The target was a putative pterin-4-alpha-carbinolamine dehydratase.

Target sequence: MAEAPVLSDEEIERELSGLPGWERVGDEIVRTFRTGRYHGGVALIVHVADIERLIGHHADIDLRWETVKFAITTHDMGNRLTAADFDLARRINEICTAHGAE

Starting minibinder sequence: MEEFIIKFDEYSKLRVPGDDAWEAVKEFAKGFARMAGYEILEIEEDENRLILSLDDGSRVEFPREEKKYDFYRDFLEQR

Co-folded model of the target and the binder:
Amino acid sequence: MAEAPVLSDEEIERELSGLPGWERVGDEIVRTFRTGRYHGGVALIVHVADIERLIGHHADIDLRWETVKFAITTHDMGNRLTAADFDLARRINEICTAHGAE
Amino acid sequence: MEEFIIKFDEYSKLRVPGDDAWEAVKEFAKGFARMAGYEILEIEEDENRLILSLDDGSRVEFPREEKKYDFYRDFLEQR
Repeated sequence: MAEAPVLSDEEIERELSGLPGWERVGDEIVRTFRTGRYHGGVALIVHVADIERLIGHHADIDLRWETVKFAITTHDMGNRLTAADFDLARRINEICTAHGAE
Repeated sequence: MEEFIIKFDEYSKLRVPGDDAWEAVKEFAKGFARMAGYEILEIEEDENRLILSLDDGSRVEFPREEKKYDFYRDFLEQR
């Protein structure tokens, strides 16, 4: 695949403005979803992992009692933000909404 | 408090901390196997291990004491 270009700060702000719930933290974008019971997070995470395999882009995931945290950056671009990070974040929003997470 | 680490692709990892973490790891193993397209023919589980017998004839063991598992290697790399 062609290398995805690193986004400028202006482009990142534009992407975030269309991406509910996500915030920039340094070189990452992050969002935490409330999932209720611990088991609800299991099914959601397996679904996200399946989508990550299909699109070839990945998030670090942290499961807690009532929440799941996703953190996304493009590792092979020196941990910088690219359009692929925001594409994955949009898909995660869709998946989490479908699973009833907020 | 126990914590487990699950690798599920080349880059991603999943942290599973907490008092119910072992139960969650067992559910993750079943979920990832099924996501990869396996049918689980037999499940052997207790407080200390999980063993899945899969429809390709393989038998995969997850000892609780290992704390770190490579589900990418076990289920996903072959698919």

All structures were computed, and every effect on binding was judged from a prediction model's assessment of the interface, not measured.

Design 1 carried L76E in the binder's second helix, where the leucine had rested against target R53. The mutation was predicted to be damaging. The model could no longer place the binder with confidence. Although glutamate can pair with arginine, leucine's nonpolar contact may have mattered more here.

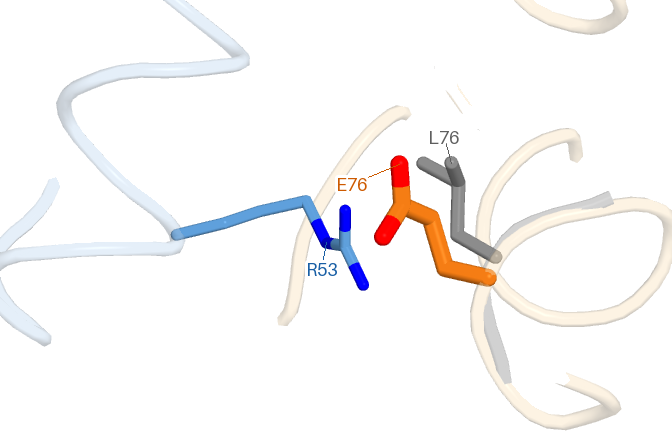
L76E laid onto the parent's pose beside target R53, with the old side chain gray, the new one orange and the target residue blue. Only one of the repeated predictions is pictured each time, with dashes for its possible hydrogen bonds; the text follows the consensus of the predictions, so the two can differ.

Design 2 made K13G in the binder's second strand, where the lysine's backbone had hydrogen-bonded to that of target I61. This was predicted to be damaging relative to the parent, still the starting sequence. No reliable binding pose emerged. Glycine can form the same backbone bond, so its flexibility or the loss of the lysine side chain was the likelier cause.

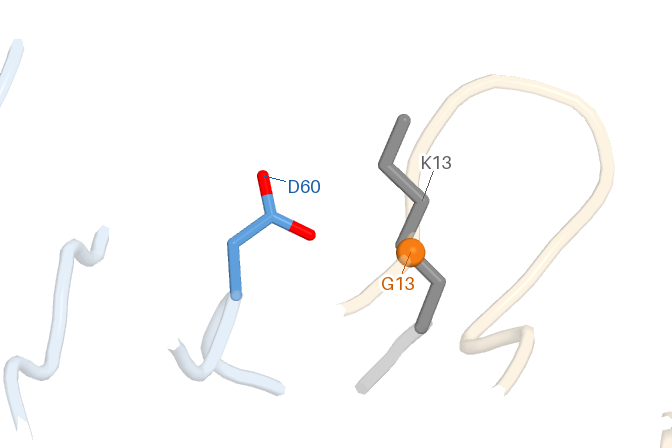
K13G laid onto the parent's pose, with target D60.

Design 3 reversed a charge with R15D. The arginine had paired its backbone with target I61 and L63, formed a salt bridge with target D62 and sat near the like charge of target R64. The reversal was predicted to be tolerated, with no gain, and the parent stayed. D15 held no consistent contact, and binder F8, D9 and S12 lost contacts too. These losses did not explain the unchanged ranking.

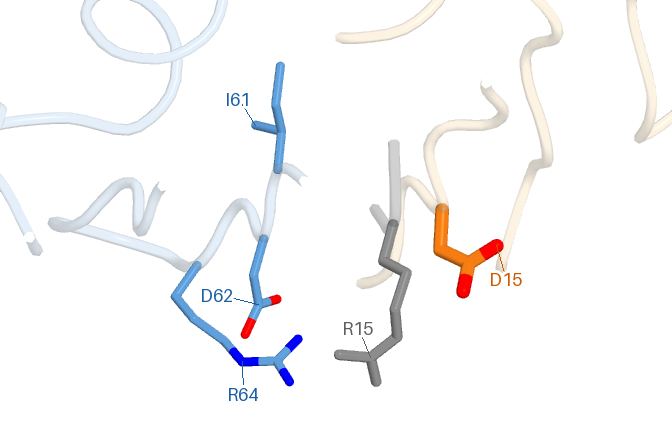
R15D with target I61, D62 and R64.

Design 4 combined R15A, removing that same arginine, with F28Y in the first helix, where the phenylalanine had lain against target V42, I45, V46 and L63. Together they were predicted to be damaging. The binder's placement became uncertain. A hydroxyl may have suited this nonpolar patch poorly, but neither mutation was tested alone.

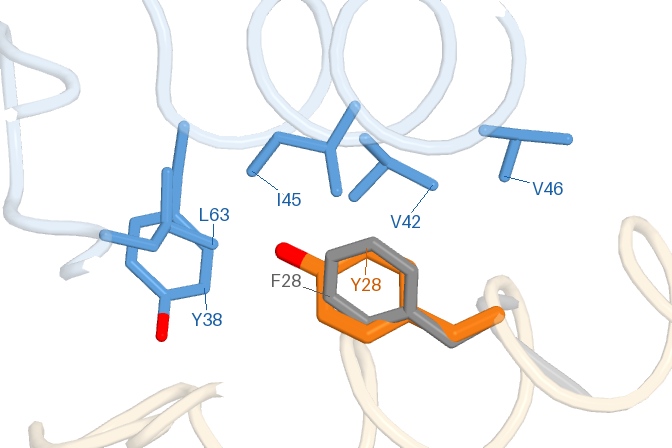
F28Y laid onto the parent's pose, with target Y38, V42, I45, V46 and L63.

Design 5 used K13F to replace the lysine whose backbone had bonded to target I61. The prediction marked it as damaging, and no trustworthy complex was obtained. Since both glycine and a bulky, strand-friendly residue fared worse, lysine itself seemed useful. Its charge may have complemented nearby target D60, although no salt bridge had been modelled.

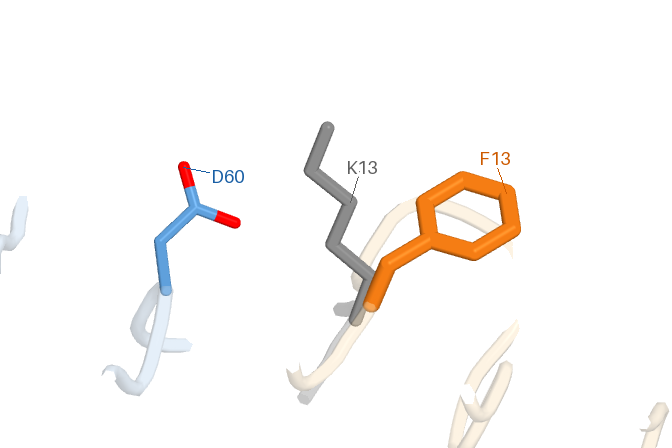
K13F laid onto the parent's pose, with target D60.

Design 6 introduced F28S, removing the ring that had covered target V42, I45, V46 and L63. Serine was predicted to be damaging. The model found no convincing way to dock the binder, probably because a small polar side chain left that hydrophobic patch poorly covered.

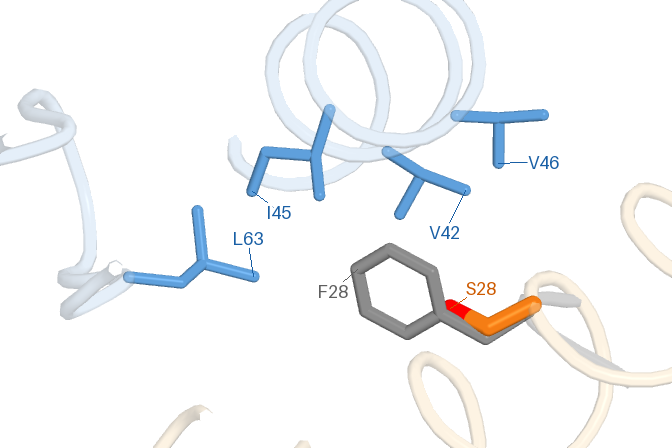
F28S laid onto the parent's pose, with target V42, I45, V46 and L63.

Design 7 placed P17T in the second strand. The proline had leaned on target R64 and made a backbone hydrogen bond to target Y38. The mutation was predicted to be advantageous, and this design became the parent. T17 formed a backbone-to-backbone hydrogen bond with target L63, and binder R15 no longer sat close to target R64. Threonine favors strands and has the backbone NH that proline lacks, which plausibly extended the pairing between binder and target strands.

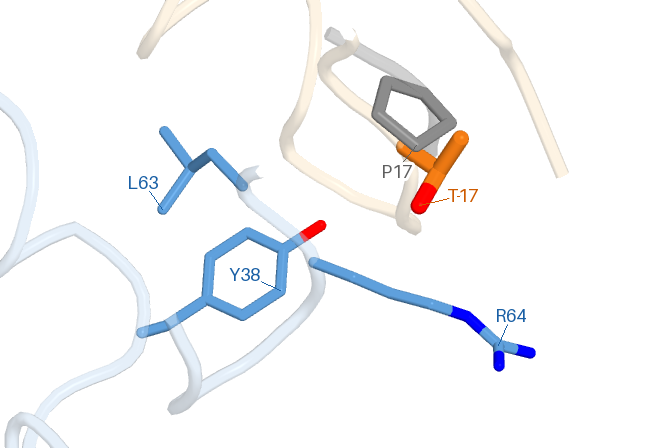
P17T with target Y38, L63 and R64.

Design 8 paired F8H with A24G. Binder F8, in a loop, had contacted target A49 and I61, while A24, in the first helix, had only grazed target H39, V42 and L63. The pair was predicted to be tolerated but offered no advantage and was not kept. H8 had no stable partner, and G24 just brushed target Y38 and V42. Elsewhere, binder Y11 gained a backbone hydrogen bond to target H75, binder Y72 met target A49, and binder D9 lost both its packing against target H58 and its closeness to target E52. Gains and losses may have balanced.

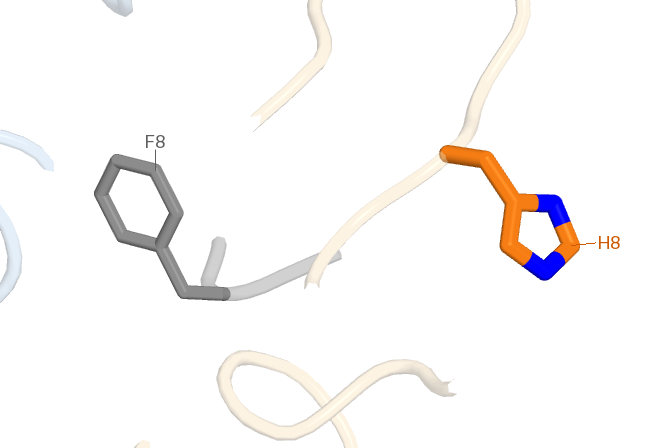
F8H with the parent laid onto the new pose and no target residue near enough to draw.

Design 9 made D9W in the same loop. The aspartate had touched and hydrogen-bonded to target H58 while lying near the negative charge of target E52. Tryptophan was predicted to be strongly advantageous, and it joined T17 in the new parent. W9 kept both kinds of contact with H58, without the like-charge pairing. Relief of that repulsion was a likely reason, though the larger side chain could also have contributed.

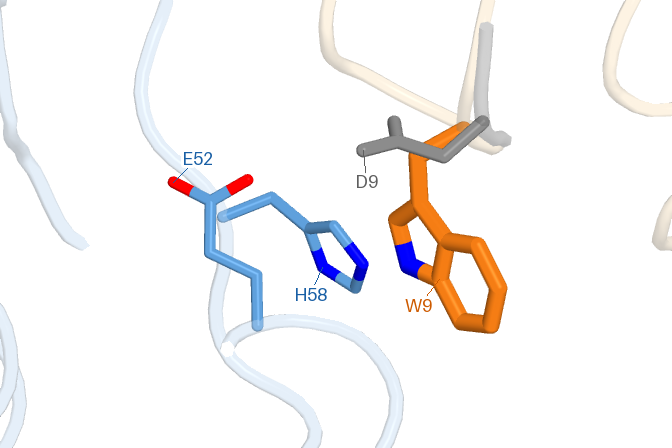
D9W with target E52 and H58.

Design 10 brought together S12V and A24M. The loop serine had made only glancing contact with target H58, A59 and D60, and the alanine had sat against target Y38. The combination was predicted to be severely damaging. No dependable pose remained. Methionine may have crowded the helix against the target, or valine may have disturbed the loop; the two effects could not be separated.

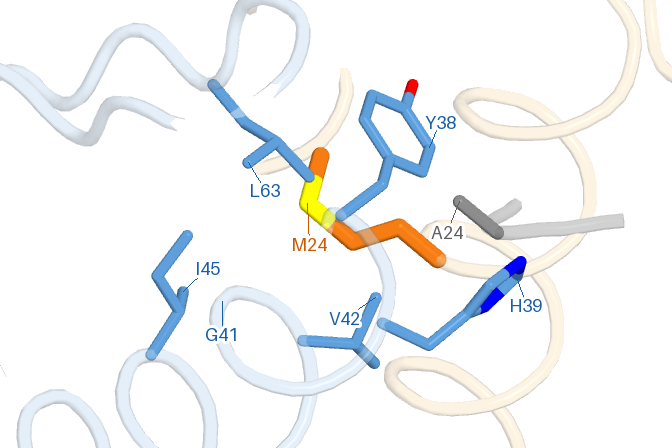
A24M laid onto the parent's pose, with target Y38, H39, G41, V42, I45 and L63.

Design 11 carried Y11D at a loop position where tyrosine had rested on target H75. It was predicted to be tolerated, ranking level with the parent, which was retained. D11 touched target H58 and H75, hydrogen-bonding to the former and, through its backbone, to the latter. Binder W9 traded its hydrogen bond to target H58 for one to E52 and reached target A49. Binder F8 met target I45, while binder D20 lost a hydrogen bond to target H39. The interface apparently rearranged without net benefit.

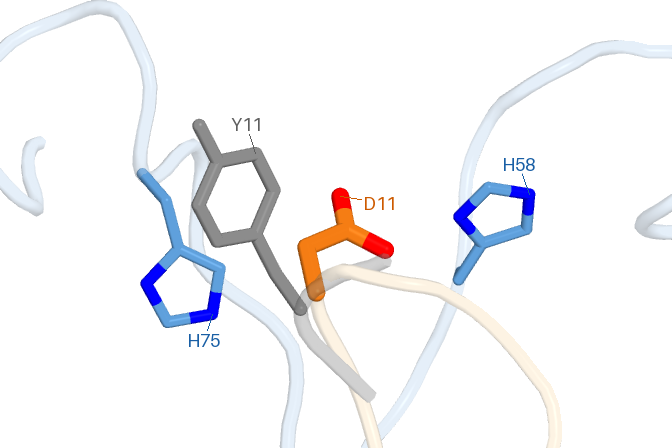
Y11D with target H58 and H75.

Design 12 replaced two aromatic residues through W9A and F28L. The tryptophan had touched and hydrogen-bonded to target H58, and the phenylalanine had spanned target V42, I45, V46 and L63. Predicted to be advantageous as a pair, both mutations were carried forward alongside T17. A9 still contacted H58, without the hydrogen bond, and L28 retained V42 and I45. Binder V16, E23 and E27 gained packing against target L63, Y38 and V42, respectively, while hydrogen bonds from binder T17 to target Y38 and binder D20 to target H39 disappeared. The smaller leucine may have let the helix settle closer, and alanine still avoided a negative charge near target E52. Neither mutation could be credited alone.

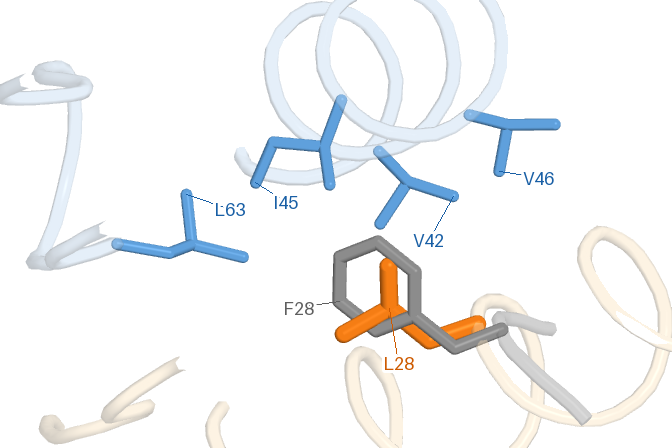
F28L with target V42, I45, V46 and L63.

Design 13 added a side chain to the first helix with G31M, where glycine had scarcely reached target V46. The addition was predicted to be damaging. M31 lay against target A43 and V46, and binder F8 gained target A49, but binder L28 and F32 both lost target I45, and binder M35 lost target R53. The extra bulk probably propped the helix away from its existing contacts.

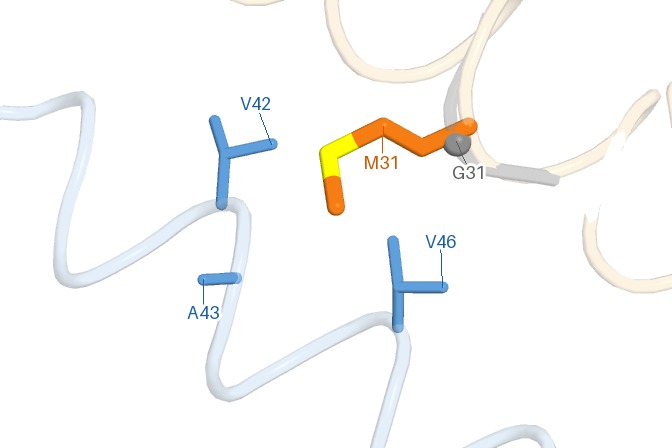
G31M with target V42, A43 and V46.

Design 14 made L14M in the second strand, where leucine had nestled against target I45 and I61. Methionine was predicted to be tolerated, with no real change, so the parent stood. M14 kept both contacts, and binder Y11 gained a backbone hydrogen bond to target H75. A nonpolar side chain of similar size seemed to do the same job.

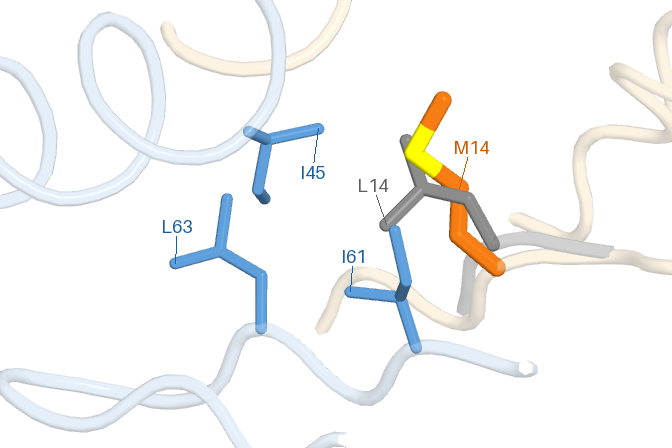
L14M with target I45, I61 and L63.

Design 15 applied Y11D to the parent containing A9, T17 and L28, in which the tyrosine still lay on target H75. The mutation was again predicted to be tolerated and was not adopted. D11 kept that contact and added a backbone hydrogen bond to H75, while binder F8 picked up target A49. Neutral results in two backgrounds suggested that position 11 did not need an aromatic ring.

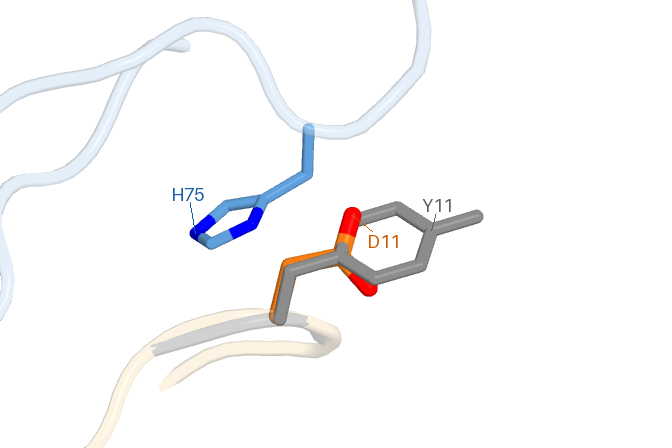
Y11D with target H75.

Design 16 introduced L28R, replacing the leucine that had contacted target V42 and I45. Arginine was predicted to be severely damaging. The model could not settle on a credible complex, most likely because a long, charged side chain is costly to bury against a hydrophobic surface.

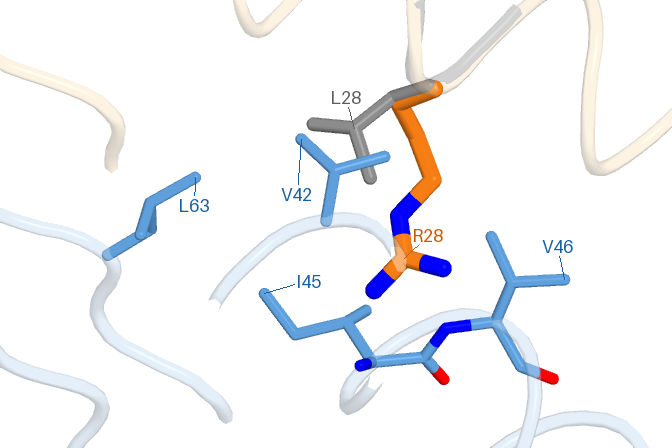
L28R laid onto the parent's pose, with target V42, I45, V46 and L63.

The best overall was design 12, which differed from the start by D9A, P17T and F28L. It ranked far above the starting binder, and its interface was predicted with confidence.

Final sequence: MEEFIIKFAEYSKLRVTGDDAWEAVKELAKGFARMAGYEILEIEEDENRLILSLDDGSRVEFPREEKKYDFYRDFLEQR

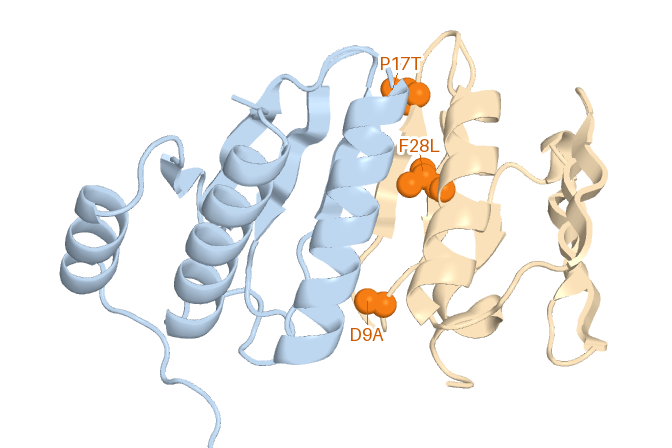
The final complex, with the target pale blue, the binder pale orange and the side chains changed by D9A, P17T and F28L as orange spheres.

The predictions favored a binder that paired a strand with the target's, using the backbones of K13, R15 and T17 against target I61 and L63. Threonine was preferred to proline at binder position 17, and lysine to glycine or phenylalanine at 13, whereas the charge at 15 could be reversed in the starting design. Nonpolar L14 and V16 on that strand covered target I45, I61 and L63, with methionine an acceptable substitute at 14.

Alongside the strand, the predictions favored a hydrophobic helix face, with binder L28, F32 and M35 running along target V42, I45, V46 and A49, and binder L76 meeting target R53 from the second helix. Position 28 suited leucine or phenylalanine. In the loop near target H58 and E52, uncharged residues at binder position 9 gave the best designs, while position 11 accepted tyrosine or aspartate. The choices to avoid in the binder were aspartate at 9, serine or arginine at 28, methionine's bulk at 31 and glutamate at 76, along with R15A plus F28Y and S12V plus A24M, which were assessed only as pairs.